Interviewer: The target is a DUF1320 domain-containing protein from Paenibacillaceae: MANKILTTETYHEEVRGRLGVTEDVISNVDIDALSVLPIAEAKVIADVPDYAELVDDDRNYVYAAAVNMVAAILAPSMTARIAKSKKDFDFSIENQVVDWRARGIQLVDDAYALIDLISTVTPSADAPIFGVAGPTRFKERRRC

The starting binder is a nanobody: EVQLVESGGGLVQAGGSLRLSCVASGIIIDDNAMAWYRQPPGNERDWVATIWEGWTFYADSVKGRFTVSRDNAKNTLYLQMNSLEPEDTATYYCWDLSNGIWGQGTLVTVSS

Co-folded model of the target and the binder:
């Protein structure tokens, strides 16, 4: 069935634009996969249940948030996807290092910032403080 | 080198339960978008469930019966399948969207 938010003809290019890649890296089929697009939209809709009734700027905000969420779910896979699509260009791309997991986090954060602009959404003034639920497991950043 | 290995499939009576495991090696699955798919005999692969950053999503046909989860300490994705029906018979595959890799699959047969 049809998409719930991303209903224009341009959303595939908008997603690729957020990632800075071309269709040979991420195809329209990759974007439309059931494990990608509906999930990204559902994540936005969880905070914007009235998405279908939004107009004007609010509609643009929810749309942009959904674009960002699709790009965010795909972002960690970009290293593998770029490697598969490259042929002769190892020597010419070395200075374009992207931390794709960090980019994905940024895209989610940007999506929530857009959602907070929607006039029917109550920004969480009491957002749960996600302090340390226990000691930081240094194995990840340092820790991992 | 980078692998997903599913296990836990088998033959079960209708109404029964199974828990599938997908152990990742060569990668860390922490907050990756991970999914379960299934391929019924003679059919195409169907999406079952996705977990992304602690959010879970389910196909309508399994909602309320199946639960996807993961244990980051064990680098393992799980699918708890309850109230199994013969229509759940399929080969179940683990998918790591972030790394673009599939597991080999584990067969679940639900007998009536």
């Amino acid at each position: 069935m049809a998409n719930k938010i991303l209903t224009t003809e341009t959303y595939h290019e908008e997603v690729r634009g957020r990632l800075g890649v071309t269709e040979d890296v991420i195809s329209n089929v990759d974007i439309d996969a059931l494990s990608v697009l509906p999930i990204a939209e559902a994540k936005v809709i969880a905070d914007v249940p009235d998405y279908a009734e939004l107009v004007d700027d609010d509609r643009n905000y929810v749309y942009a948030a959904a674009v960002n969420m699709v790009a965010a779910i795909l972002a960690p896979s970009m290293t593998a996807r770029i490697a598969k699509s490259k042929k002769d260009f190892d020597f010419s791309i070395e200075n374009q290092v992207v931390d794709w997991r960090a980019r994905g986090i940024q895209l989610v954060d940007d999506a929530y910032a857009l959602i907070d602009l929607i006039s029917t959404v109550t920004p969480s003034a009491d957002a749960p403080i996600f302090g340390v639920a226990g000691p930081t497991r240094f194995k990840e950043r340092r820790r991992c | 080198e980078v692998q997903l290995v599913e296990s836990g499939g088998g033959l079960v009576q209708a109404g029964g339960s199974l828990r599938l495991s997908c152990v990742a090696s060569g990668i860390i699955i922490d907050d990756n978008a991970m999914a379960w798919y299934r391929q019924p005999p003679g059919n195409e692969r169907d999406w079952v469930a996705t977990i992304w950053e602690g959010w879970t999503f389910y196909a309508d046909s399994v909602k309320g019966r199946f639960t996807v989860s993961r244990d980051n300490a064990k680098n393992t994705l799980y699918l708890q399948m309850n109230s199994l029906e013969p229509e759940d018979t399929a080969t179940y595959y683990c998918w790591d969207l972030s790394n673009g890799i599939w597991g080999q699959g584990t067969l679940v047969t639900v007998s009536s």

Where do they meet?

Designer: On a mostly helical patch. Every structure and effect on binding here is computed rather than measured. Numbering is sequential along each chain, without an antibody scheme.

In the binder's CDR2 loop, Trp52 lies against target Lys43, Met69, Ala72, Ile73 and Val108, while Glu53 forms a salt bridge with that lysine. CDR1 reaches target Ile73 and Arg101, CDR3 meets target Ile73, Pro76 and Ser77, and the framework touches target Leu34, Ser35 and Ile39.

Interviewer: That design is our incumbent. Would one expect W52F with L97T to bind less well?

Designer: Yes, weaker binding is predicted. Phenylalanine shrinks the ring at that hydrophobic patch, and threonine shortens the CDR3 leucine touching target Ile73. Both may cost packing, but the variant has no reliable placement to confirm it.

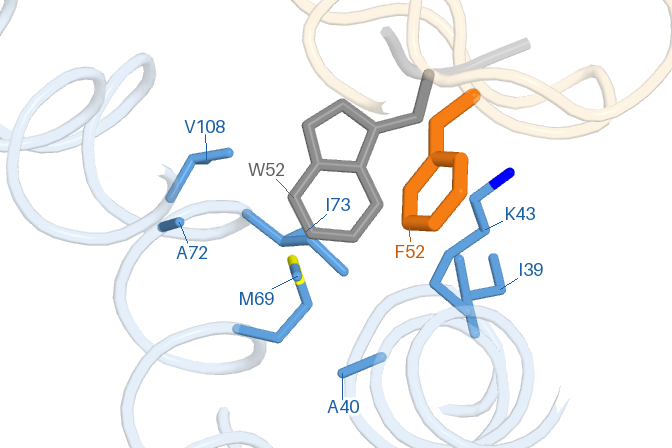
W52F, old side chain gray and new orange, with target residues including Met69, Ile73 and Val108 in blue. Throughout, dashed lines are the polar contacts of just the one model drawn; the text counts only contacts that most of the models share.

Interviewer: Rate T50E, L97D and S98D together: helps, hurts, or neutral?

Designer: Hurts, by prediction. Binder Thr50, Leu97 and Ser98 rest on target Ile39, Ile73 and Pro76 respectively. The new contacts are uncertain, but acids probably suit those nonpolar neighbours poorly.

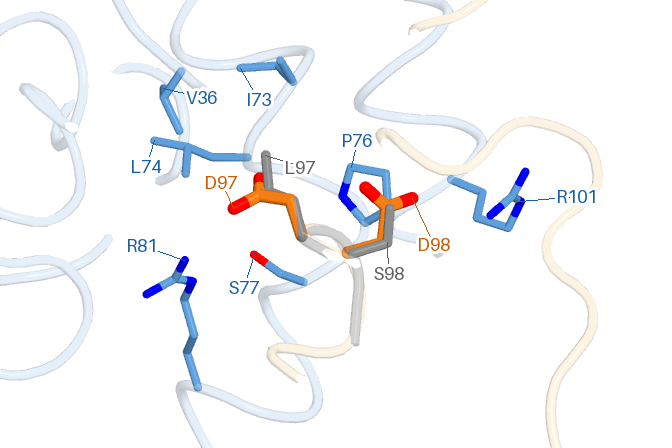
L97D and S98D laid onto the incumbent's pose, with target Ile73, Pro76 and Ser77.

Interviewer: Would D30R be worth keeping?

Designer: No, predicted binding declines. Asp30 in CDR1 has no stable target contact, and the arginine variant cannot be placed confidently, so contacts don't explain the loss.

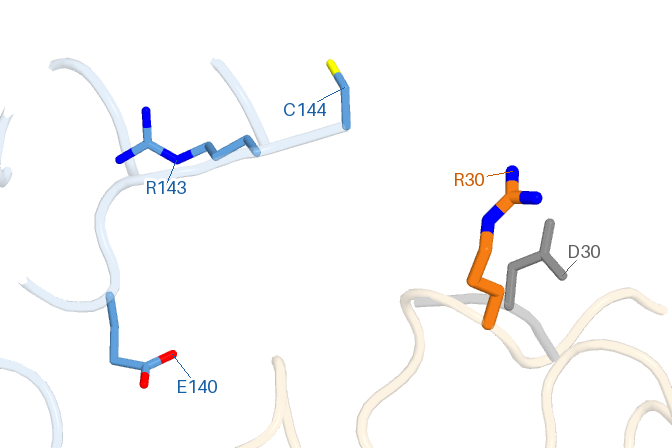
D30R with target Glu140, Arg143 and Cys144.

Interviewer: Is the F57A variant predicted to bind less well?

Designer: No, far better binding is predicted, making this the incumbent. Phe57 in CDR2 touches target Ile39 and Ala42; alanine keeps only Ile39. Meanwhile binder Thr50 gains packing against target Ser35 and a hydrogen bond to its backbone. Removing the ring may let the binder settle better.

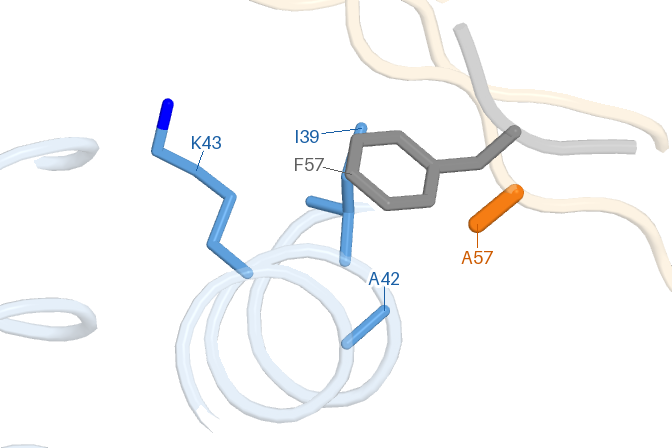
F57A with target Ile39, Ala42 and Lys43.

Interviewer: How do you rate A33G, T50N and I51M?

Designer: They hurt predicted binding badly. Ala33 in CDR1 sits on target Ile73, binder Thr50 holds its new hydrogen bond, and binder Ile51 only grazes target Ile39. With no dependable pose and three mutations, I can't assign blame.

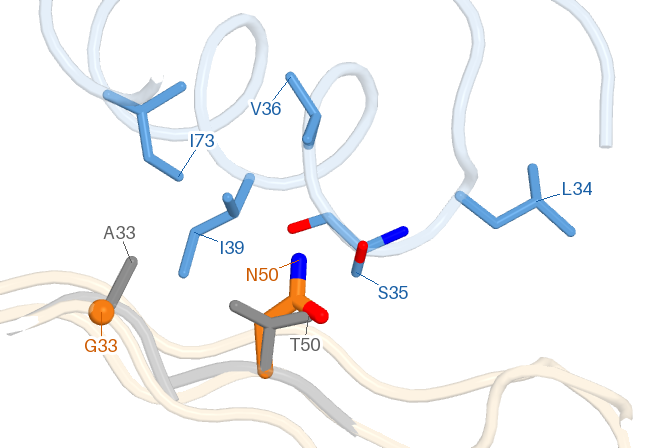
T50N and A33G laid onto the incumbent's pose, with target Ser35, Ile39 and Ile73.

Interviewer: Are W52M and S98P worth adopting?

Designer: No, predicted binding falls sharply, and the pose is unresolved. Methionine lacks the broad ring of binder Trp52. Ser98 in CDR3 now only brushes target Pro76 and Ser77, but proline could distort its loop.

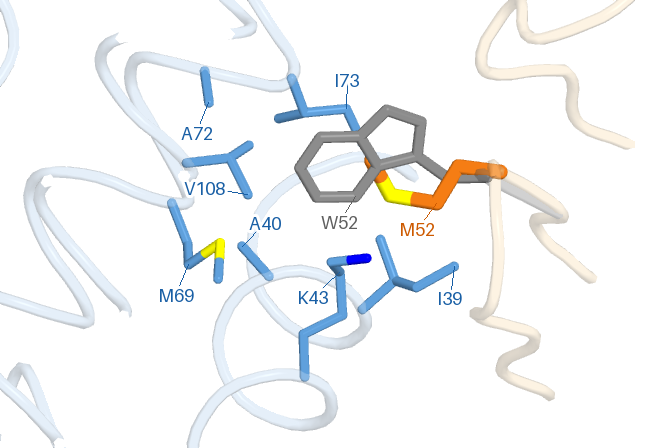
W52M laid onto the incumbent's pose, with target Lys43, Met69 and Ile73.

Interviewer: Is S98A expected to weaken binding?

Designer: No, comparable binding is expected, so the incumbent stays. Alanine rests against target Pro76 where serine merely brushes it, apparently too little to matter.

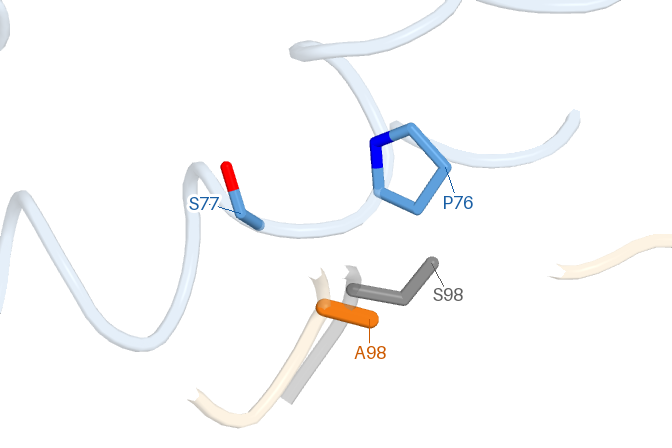
S98A with target Pro76 and Ser77.

Interviewer: Does A33T help, hurt, or do neither?

Designer: It hurts greatly in the prediction. Alanine's methyl fits against target Ile73, and a branched, polar threonine may fit poorly there. That is inference, since its placement is uncertain.

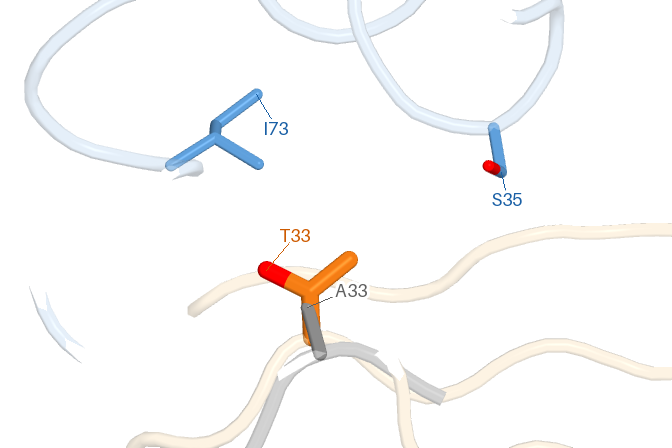
A33T with target Ser35 and Ile73.

Interviewer: Would you keep W55F with A57G?

Designer: No, modelled binding declines. In CDR2, Phe55 retains tryptophan's contacts with target Ile39, Lys43 and Ala46 and adds Ala42, but Gly57 nearly loses target Ile39. Binder Trp52 trades target Val108 for Ala40. Those losses may outweigh the gains, which include a backbone hydrogen bond from binder Ser98 to target Ser77.

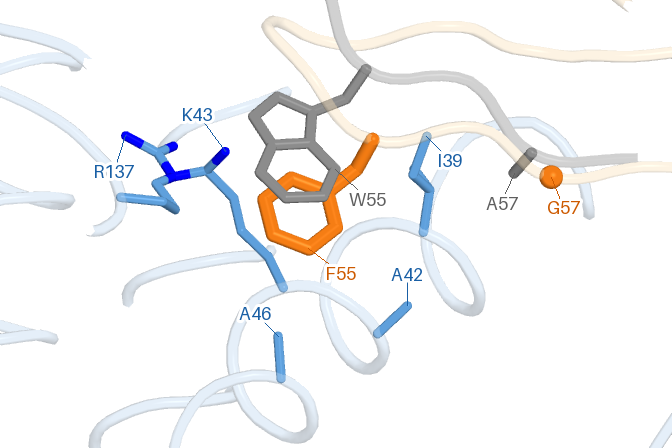
W55F and A57G with target Ile39, Ala42, Lys43 and Ala46.

Interviewer: Is G54D with W55V expected to bind less well than the incumbent?

Designer: No, better binding is predicted, and both carry forward. Binder Gly54 has no steady contact, whereas aspartate forms salt bridges with target Lys43 and Arg141. Valine keeps target Ile39 and Lys43 while giving up Ala46. Binder Ala57 gains target Pro38 and the backbone bond to target Ser77 returns, though binder Thr50 loses its packing on target Ser35. Charge pairing plausibly helps, but neither mutation is isolated.

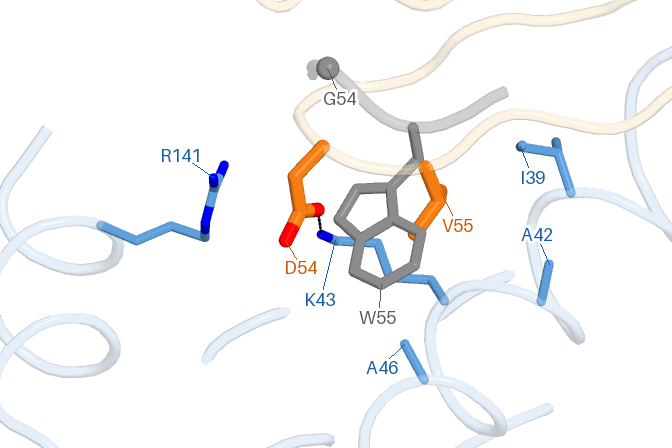
W55V and G54D with target Ile39, Lys43 and Arg141.

Interviewer: What is your rating for A33V, E53G and S98A?

Designer: They hurt computed binding. Valine still touches target Ile73, but glycine forfeits the salt bridge to target Lys43, and alanine only skims target Pro76 and Ser77. Hydrogen bonds to target Arg101 and the Ser35 backbone also vanish, suggesting a wider loosening.

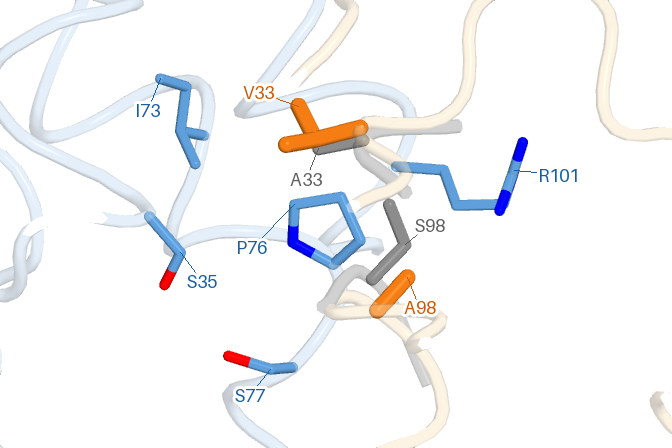
S98A and A33V with target Ile73, Pro76 and Ser77.

Interviewer: Would A57V, S98A and G100F be worth keeping?

Designer: Yes, predicted binding improves, giving a new incumbent. Gly100 in CDR3 has no lasting contact, while phenylalanine lies against target Ser77, Ala80, Arg81 and Lys84. Arginine and lysine have long carbon stems that can support a ring. Binder Val57 and Ala98 preserve existing contacts, so the ring is a plausible contributor, though this round cannot separate them.

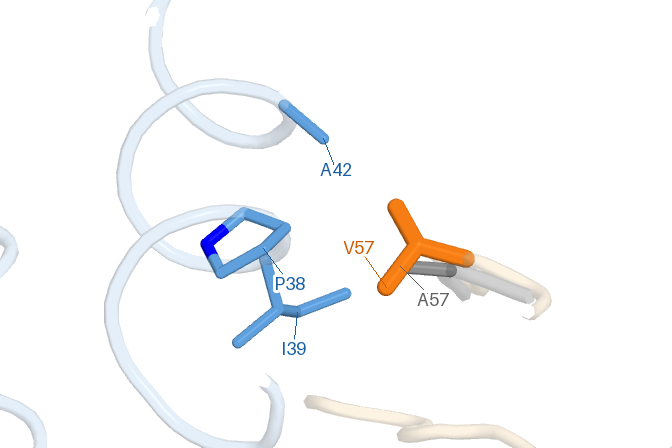
A57V with target Pro38, Ile39 and Ala42.

Interviewer: Is weaker binding predicted with E53D, L97R and F100Y?

Designer: Yes, much weaker binding is predicted. Aspartate keeps the bridge to target Lys43. Arginine hydrogen-bonds to target Ser35, but loses leucine's contact with target Ile73 and brings positive charge near target Arg81. Of phenylalanine's partners, tyrosine retains only Arg81. Repulsion and lost packing may both contribute.

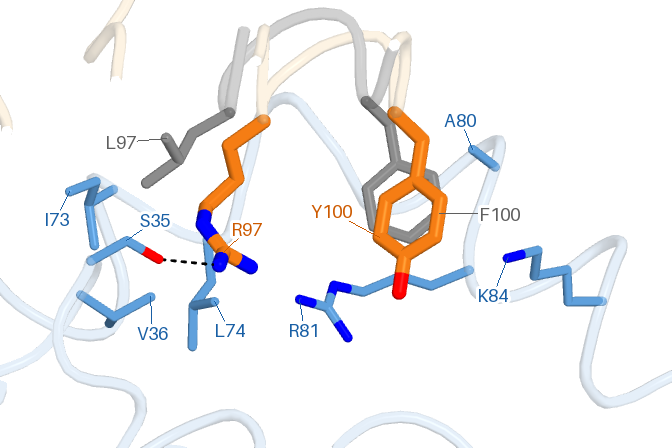
L97R and F100Y with target Ser35, Ile73, Arg81 and Lys84.

Interviewer: Rate A98L: helps, hurts, or neutral?

Designer: Hurts severely, as modelled. Leucine touches target Pro76 as alanine does, but the backbone hydrogen bond to target Ser77 disappears. Its bulk probably holds the backbones apart.

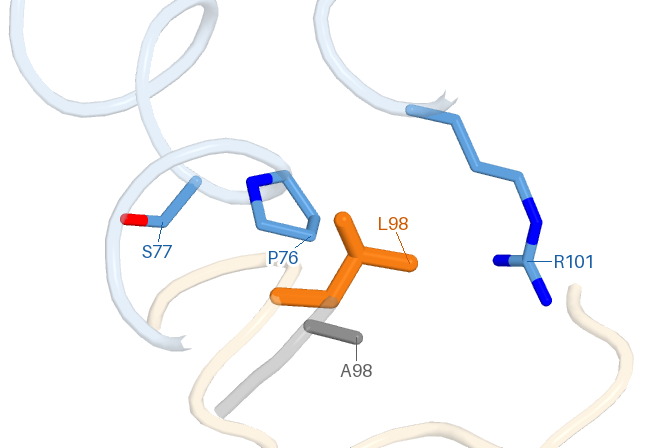
A98L with target Pro76, Ser77 and Arg101.

Interviewer: Is T50D worth adopting?

Designer: No, predicted binding drops steeply. This CDR2 threonine bonds to the backbone of target Ser35 and nestles against target Ile39. Aspartate's placement is unclear, but it offers neither a hydroxyl donor nor a methyl, and burying charge is costly.

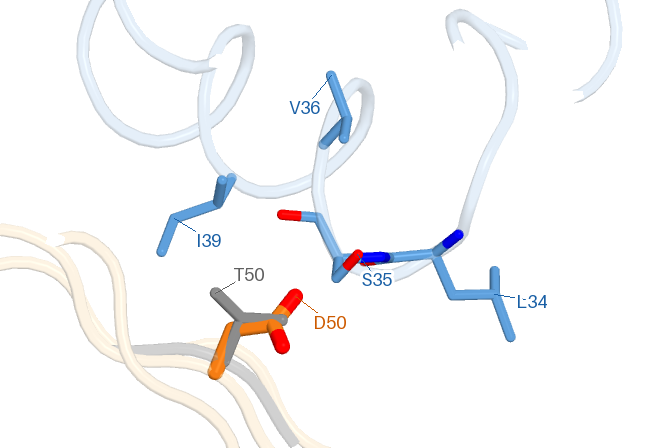
T50D with target Leu34, Ser35, Val36 and Ile39.

Interviewer: Would one expect E53Q to bind less well?

Designer: No, similar binding is predicted, and the incumbent stands. Glutamine replaces the salt bridge to target Lys43 with a hydrogen bond and packing. The charge seems dispensable, perhaps because binder Asp54 also pairs with that lysine.

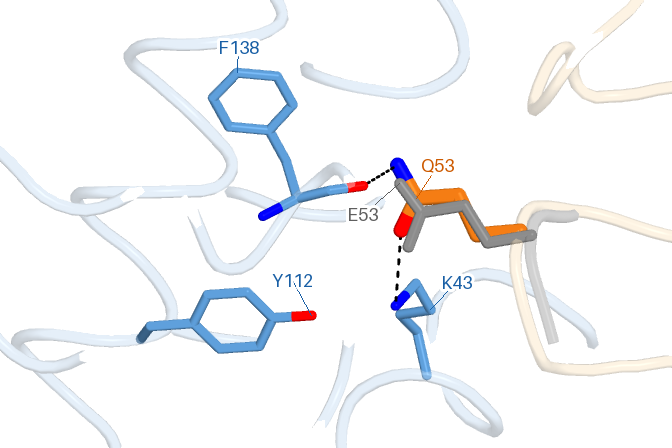
E53Q with target Lys43, Tyr112 and Phe138.

Interviewer: How does W52I with A98T rate?

Designer: The pair hurts predicted binding greatly. Isoleucine is probably too small to cover the six target residues that binder Trp52 spans, and threonine adds a branch where alanine sits close to target Pro76 and Ser77. Without a trustworthy pose, either mutation could be responsible.

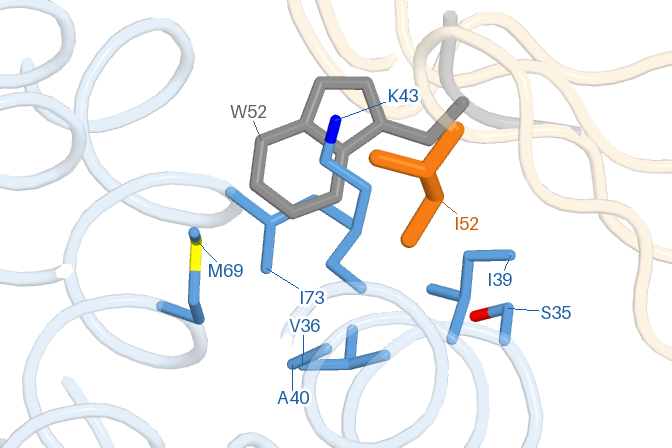
W52I laid onto the incumbent's pose, with target Ile39, Lys43, Met69 and Ile73.

Interviewer: Would E53D with L97N be worth keeping?

Designer: Not especially; predicted binding barely changes, so neither is kept. Aspartate preserves the bridge to target Lys43. Asparagine loses target Ser35 and Val36, but stays on target Ile73 and hydrogen-bonds to its backbone. Binder Trp47 gains a hydrogen bond to the backbone of target Leu34 as binder Thr50 loses its own to target Ser35. The exchanges appear to balance.

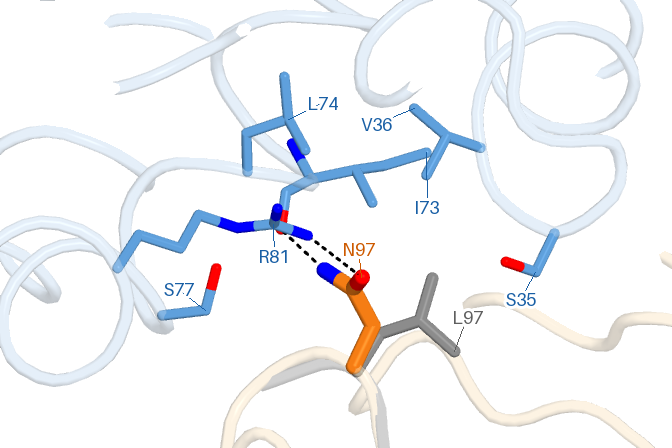
L97N with target Ser35, Val36 and Ile73.

Interviewer: Which design comes out best overall?

Designer: The one that differs from the start by G54D, W55V, F57V, S98A and G100F. It is predicted to bind far better than the starting nanobody, with a confidently modelled interface. Its sequence is: EVQLVESGGGLVQAGGSLRLSCVASGIIIDDNAMAWYRQPPGNERDWVATIWEDVTVYADSVKGRFTVSRDNAKNTLYLQMNSLEPEDTATYYCWDLANFIWGQGTLVTVSS

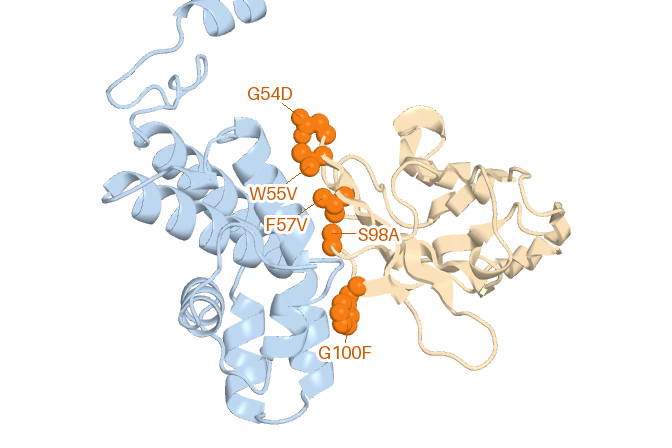
The whole final complex, target pale blue and binder pale orange, with side chains that differ from the start as orange spheres.

Interviewer: What does this target want from a binder?

Designer: The predictions favor a broad ring at the centre, with binder Trp52 covering the patch around target Met69 and Ile73. Every variant replacing it fares worse, though each carries a second mutation. Nearby, they favor the small binder Ala33 against target Ile73, and binder Thr50, which both bonds to target Ser35 and touches target Ile39.

Around that centre, they favor acidic or hydrogen-bonding partners for target Lys43 at binder positions 53 and 54, and compact nonpolar side chains at 55 and 57 along target Ile39. In CDR3, they favor leucine or asparagine at 97 touching target Ile73, alanine or serine at 98 allowing the backbone bond to target Ser77, and phenylalanine at 100 reaching target Ala80, Arg81 and Lys84.

Single mutations argue against arginine at binder position 30, threonine at 33, aspartate at 50, phenylalanine at 57 and leucine at 98. Combined ones also suggest keeping charge of either sign away from position 97.